Student: The target is the copper chaperone CopZ from Planococcaceae: MIQPIKLHVEGMTCGHCVKAVHDRVKAFDAVDEVDVHLETGEVDIEFDPEAVEIREIIAAIEDEGYKVKTF

The starting antibody Fv, with heavy (HC) and light (LC) chains each numbered sequentially, is: VH: QVQLVQSGAEVKKPGASVKVSCKASGYTFTGNFLHWVRQAPGQGLEWIGKIDTSDGETHFNQKFEDRATLTVDRSTSTVYMELSSLRSEDTAVYYCAKRKYFAPAYWGQGTTVTVSS VL: DIQMTQSPSSLSASVGDRVTITCRTSGNINLQVAWYQQKPGKAPKLLIYNAKNLADAVPSRFSGSGSGTDYTLTISSLQPEDFATYYCQHKYRRSWTFGGGTKVEIK

Tutor: All structures and effects of edits here are inferred from computational predictions, not measured.

Student: What does HC Y101N do?

Tutor: It is predicted to strengthen binding. In CDR-H3, HC Tyr101 only grazes target Lys6 and Asp44, whereas asparagine hydrogen-bonds to Lys6. The short amide probably suits this charged spot better than a bulky ring. This design becomes the incumbent, the one that further edits build on.

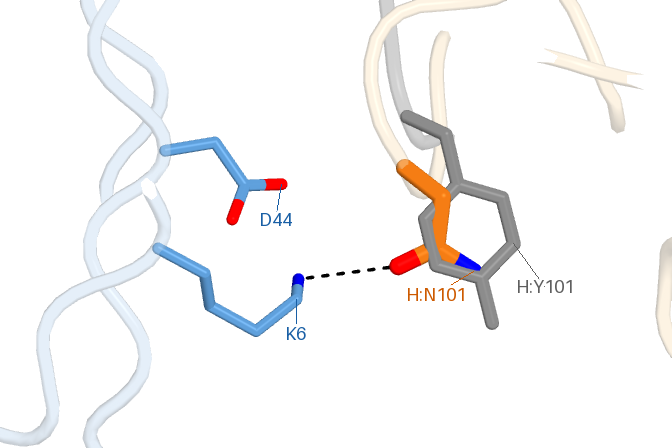
HC Y101N near target Lys6 and Asp44, with the old side chain gray, the new one orange and target residues blue. Only one of the repeated predictions is pictured each time, with dashes for its possible hydrogen bonds; the description keeps to bonds found in a majority of the models.

Student: And HC G31L/F102M?

Tutor: Predicted binding is far weaker, so the incumbent stays. HC Gly31 in CDR-H1 normally makes a backbone hydrogen bond with target Val36, and HC Phe102 in CDR-H3 lies across target Pro4, Ile5, Asp44, Ile45 and Glu46. The edited antibody has no reliable placement, so contacts cannot tell us which edit is responsible.

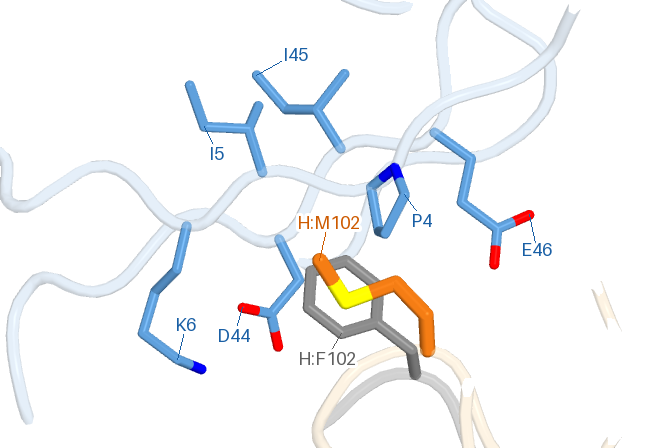
HC F102M with target Pro4, Ile5, Asp44, Ile45 and Glu46.

Student: What about HC G31L/D52A/F102L with LC N28T?

Tutor: This set is predicted to weaken binding and is dropped. HC Leu31 keeps the backbone bond and adds packing on target Val18 and Lys19. But in CDR-H2, HC Ala52 gives up aspartate's hydrogen bond to target His22 and salt bridge to Lys26. HC Leu102 covers less of the target's strands, and LC Thr28 in CDR-L1 slips almost out of contact with target Met1. Any of these losses could contribute.

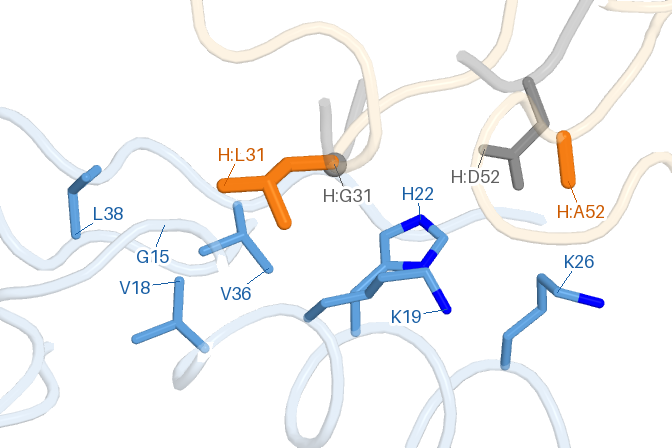
HC G31L/D52A with target Val18, Lys19, His22, Lys26 and Val36.

Student: How does HC P104L with LC Q32M fare?

Tutor: Predicted binding hardly changes, and the incumbent stands. HC position 104 has no lasting target contact either way. LC Met32 trades glutamine's hydrogen bond to the target Ile2 backbone for extra packing on Pro4, perhaps an even exchange.

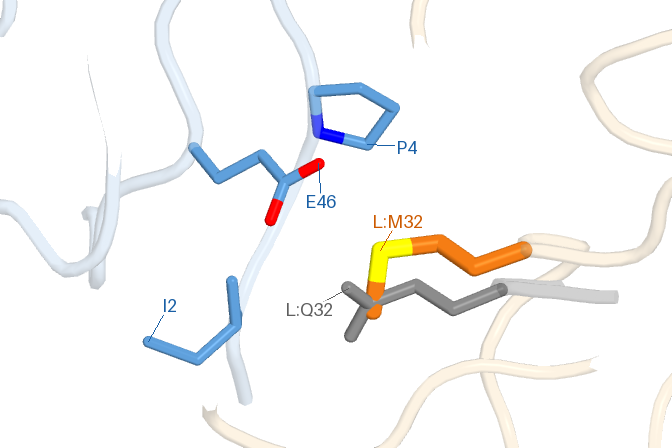
LC Q32M with target Ile2, Pro4 and Glu46.

Student: What happens with HC F33L/S54G?

Tutor: The pair is predicted to strengthen binding and is carried forward. HC Leu33 packs on target Glu33, as phenylalanine did, and adds a backbone hydrogen bond to Asp35. HC Ser54 only brushed target Lys19 and His22, while glycine's backbone bonds to Lys19. Smaller side chains may let both loops settle closer, though neither edit can be credited alone.

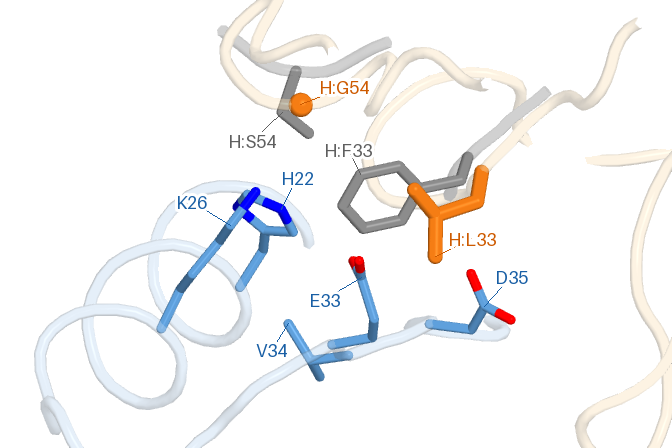
HC F33L/S54G with target His22, Lys26, Glu33 and Asp35.

Student: And HC T28A?

Tutor: The prediction is essentially unchanged, so we keep threonine. In CDR-H1, HC Ala28 loses the side-chain hydrogen bond to target Glu39 and the contact with Val18. It still packs on Leu38 and bonds to Glu39 through its backbone, which suggests the hydroxyl is dispensable.

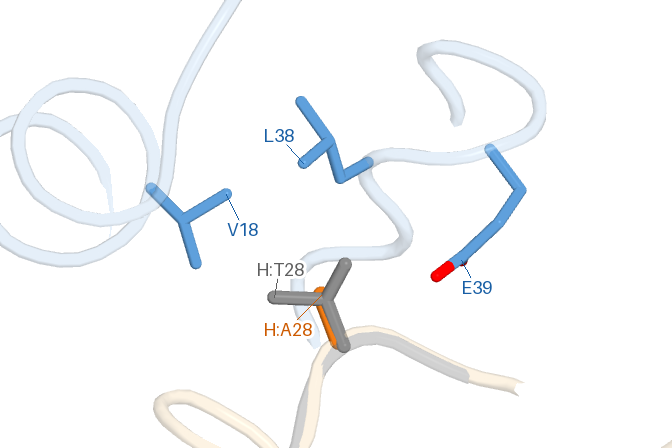
HC T28A with target Val18, Leu38 and Glu39.

Student: What about HC R99Q?

Tutor: Binding is predicted to strengthen, making this the incumbent. HC Arg99 in CDR-H3 formed salt bridges with target Asp35 and Glu46, whereas glutamine hydrogen-bonds to Glu33. Nearby, HC Lys98 and Lys100 pick up target His37 and HC Asn32 bonds to Asp35, although some other hydrogen bonds disappear. Burying a charge costs it its water, so salt bridges need not be a net gain. That, or the rearrangement, may explain the result.

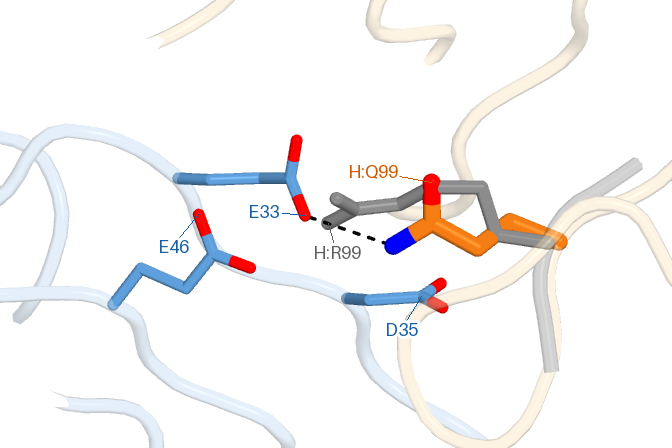
HC R99Q with target Glu33, Asp35 and Glu46.

Student: How about HC D52N with LC N30W?

Tutor: Together they are predicted to weaken binding, and neither is kept. HC Asn52 still bonds to target His22 but, being neutral, loses the Lys26 salt bridge. LC Trp30 packs on target Met1 just as asparagine did. Farther off, HC Gln99 and LC Lys91 let go of target Glu33, and LC Arg93 of Asp32. The missing charge is a plausible cause, but tryptophan could share the blame.

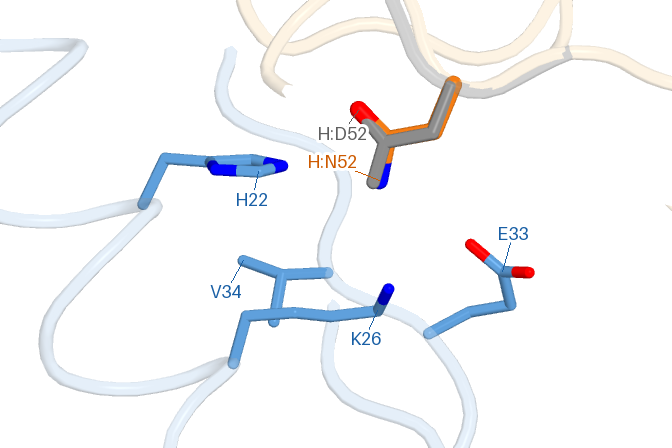
HC D52N with target His22, Lys26 and Glu33.

Student: And HC D55E?

Tutor: It is predicted to weaken binding sharply, so the incumbent stays. Like the aspartate, HC Glu55 packs on target His22 and pairs with Lys26, but neighboring HC Asp52 loses its own bridge to that lysine. The extra methylene may upset the arrangement of acids around Lys26, although the contacts only partly explain so large a drop.

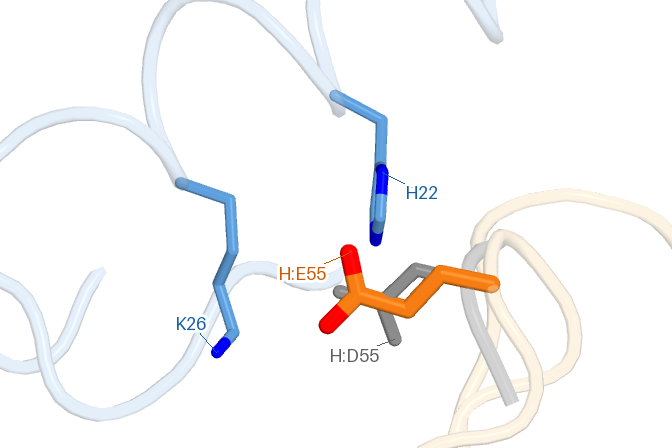
HC D55E with target His22 and Lys26.

Student: What comes of HC T30I/K100M with LC S95L/W96M?

Tutor: Stronger binding is predicted, and all four edits are carried forward. HC Ile30 packs on target Lys19 and HC Met100 on His37, as their predecessors did. Nonpolar side chains may sit better against the lysine's carbon chain and the histidine ring. LC positions 95 and 96 in CDR-L3 make no consistent target contact before or after, but LC Gln32 gains a hydrogen bond to target Glu46, and LC Arg94 one to the Asp32 backbone. The credit cannot be divided.

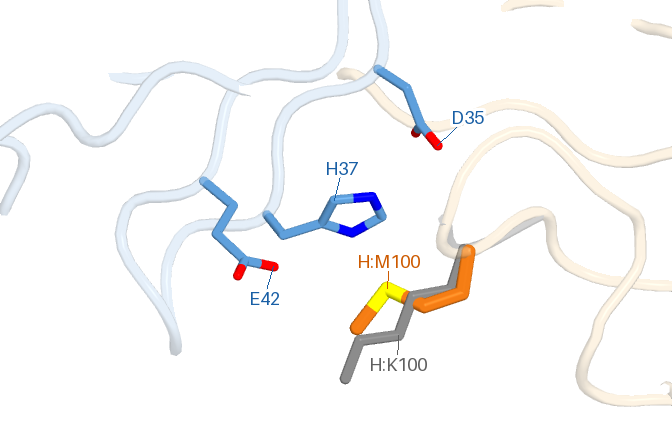
HC K100M with target Asp35, His37 and Glu42.

Student: What does HC T28Y do?

Tutor: It leaves predicted binding about level and is not adopted. Tyrosine adds packing on target Gly15 and Val18, loses the side-chain bond to Glu39 and keeps the backbone one. Since alanine was also neutral, side-chain size seems to matter little here.

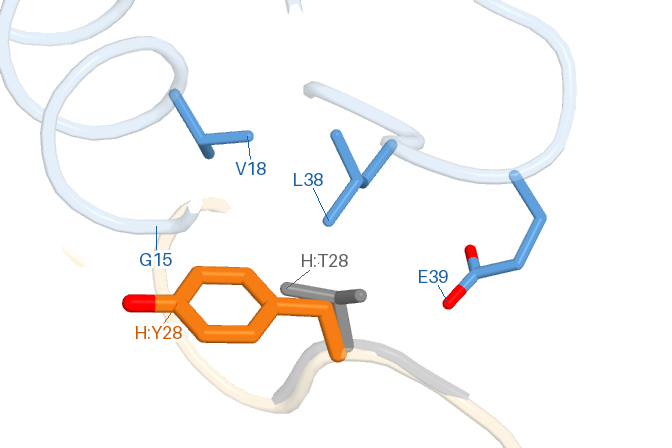
HC T28Y with target Gly15, Val18, Leu38 and Glu39.

Student: And HC T28R/D52H?

Tutor: That combination is predicted to weaken binding, leaving the incumbent in place. HC Arg28 keeps the contacts that sufficed for alanine. HC His52 still bonds to target His22 but has no bridge to Lys26. HC Asp55 loses its bridge too, and HC Gly54 its bond to target Lys19. This points toward position 52, though it has never been edited alone.

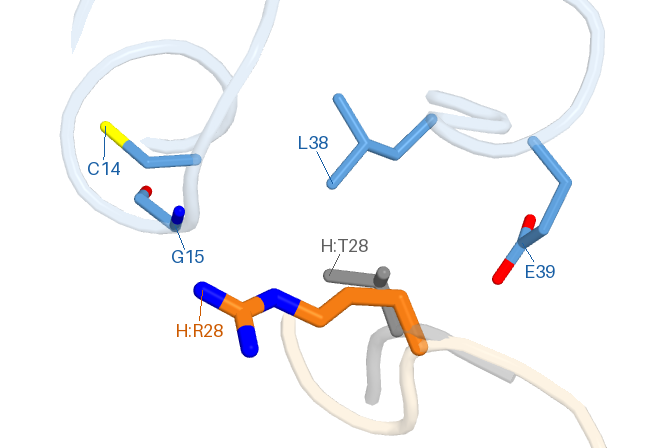
HC T28R with target Gly15, Leu38 and Glu39.

Student: What about LC K91F?

Tutor: A large loss of binding is predicted, so lysine stays. In CDR-L3, LC Lys91 bridges target Glu33 and Glu46, while phenylalanine scarcely reaches Glu46. HC Gln99 and LC Gln32 lose their bonds to those glutamates, and HC Asp52 and Glu57 end up near target Glu33, like charge against like. The lysine appears to balance and organize this acidic patch.

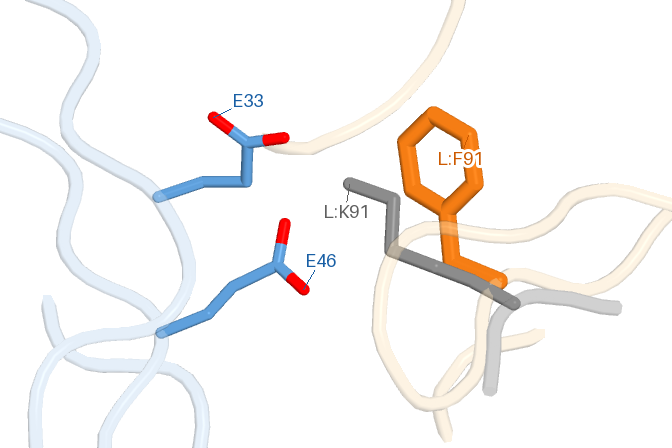
LC K91F with target Glu33 and Glu46.

Student: And LC R94Y?

Tutor: No real change is predicted, and arginine is retained. LC Arg94 makes a salt bridge with target Asp32 and bonds to its backbone. Tyrosine still packs on that residue and hydrogen-bonds to it, which apparently serves as well without a charge.

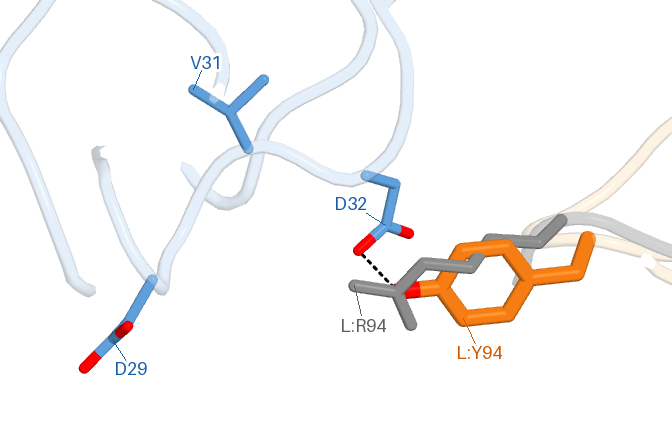
LC R94Y with target Asp29, Val31 and Asp32.

Student: How does HC T28R/G31M/L33K with LC N28L turn out?

Tutor: Predicted binding weakens greatly, and the design is set aside. HC Met31 packs on target Val18, Lys19 and His22, and HC Lys33 gains a salt bridge to Asp35. However, the backbone bonds from HC positions 31, 33 and 54 vanish, as does HC Asn32's bond to target Val36. HC Arg28 leaves target Leu38, and LC Leu28 leaves Met1. CDR-H1 seems to be displaced from the target's strand, but no single edit is isolated.

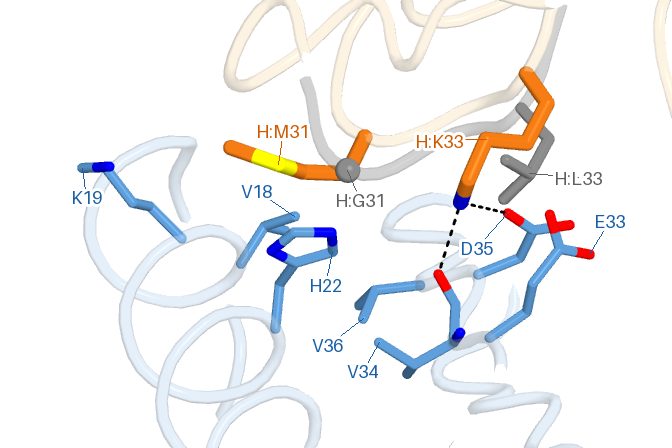
HC G31M/L33K with target Val18, Lys19, His22, Asp35 and Val36.

Student: Which design is best overall, and what does this target want?

Tutor: The best carries HC T30I/F33L/S54G/R99Q/K100M/Y101N and LC S95L/W96M. It has a confidently modelled interface and is predicted to bind far more strongly than the start.

Its sequence is: VH: QVQLVQSGAEVKKPGASVKVSCKASGYTFIGNLLHWVRQAPGQGLEWIGKIDTGDGETHFNQKFEDRATLTVDRSTSTVYMELSSLRSEDTAVYYCAKQMNFAPAYWGQGTTVTVSS VL: DIQMTQSPSSLSASVGDRVTITCRTSGNINLQVAWYQQKPGKAPKLLIYNAKNLADAVPSRFSGSGSGTDYTLTISSLQPEDFATYYCQHKYRRLMTFGGGTKVEIK

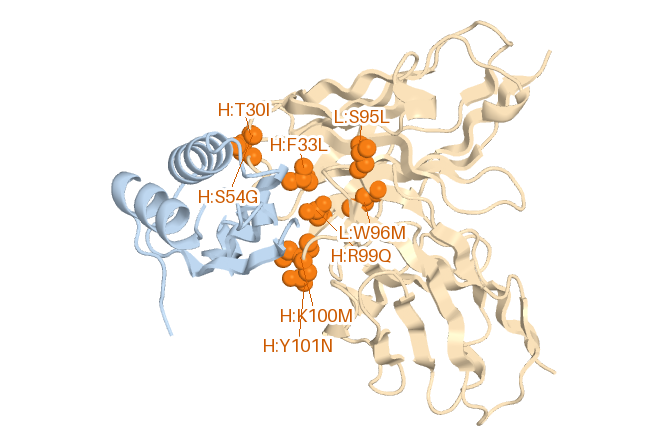
The final complex, with the target pale blue, the binder pale orange and side chains that differ from the start as orange spheres.

Tutor: The predictions favor a positive charge at LC 91 between target Glu33 and Glu46, and short acids at HC 52 and 55 facing target His22 and Lys26. In CDR-H3 they favor neutral amides at HC 99 and 101, bonding to target Glu33 and Lys6.

With less certainty, since these positions changed only in groups, they favor glycine at HC 31 and 54 and leucine at HC 33, preserving backbone bonds to the target. The same caveat applies to nonpolar residues at HC 30 and 100, and to phenylalanine at HC 102 across the target's strands.

HC 28 and LC 94 tolerate the single substitutions tried. The predictions argue against an aromatic ring in place of LC Lys91, against lengthening HC Asp55 or neutralizing HC Asp52, and against gaining side-chain contacts at the expense of CDR-H1's backbone bonds.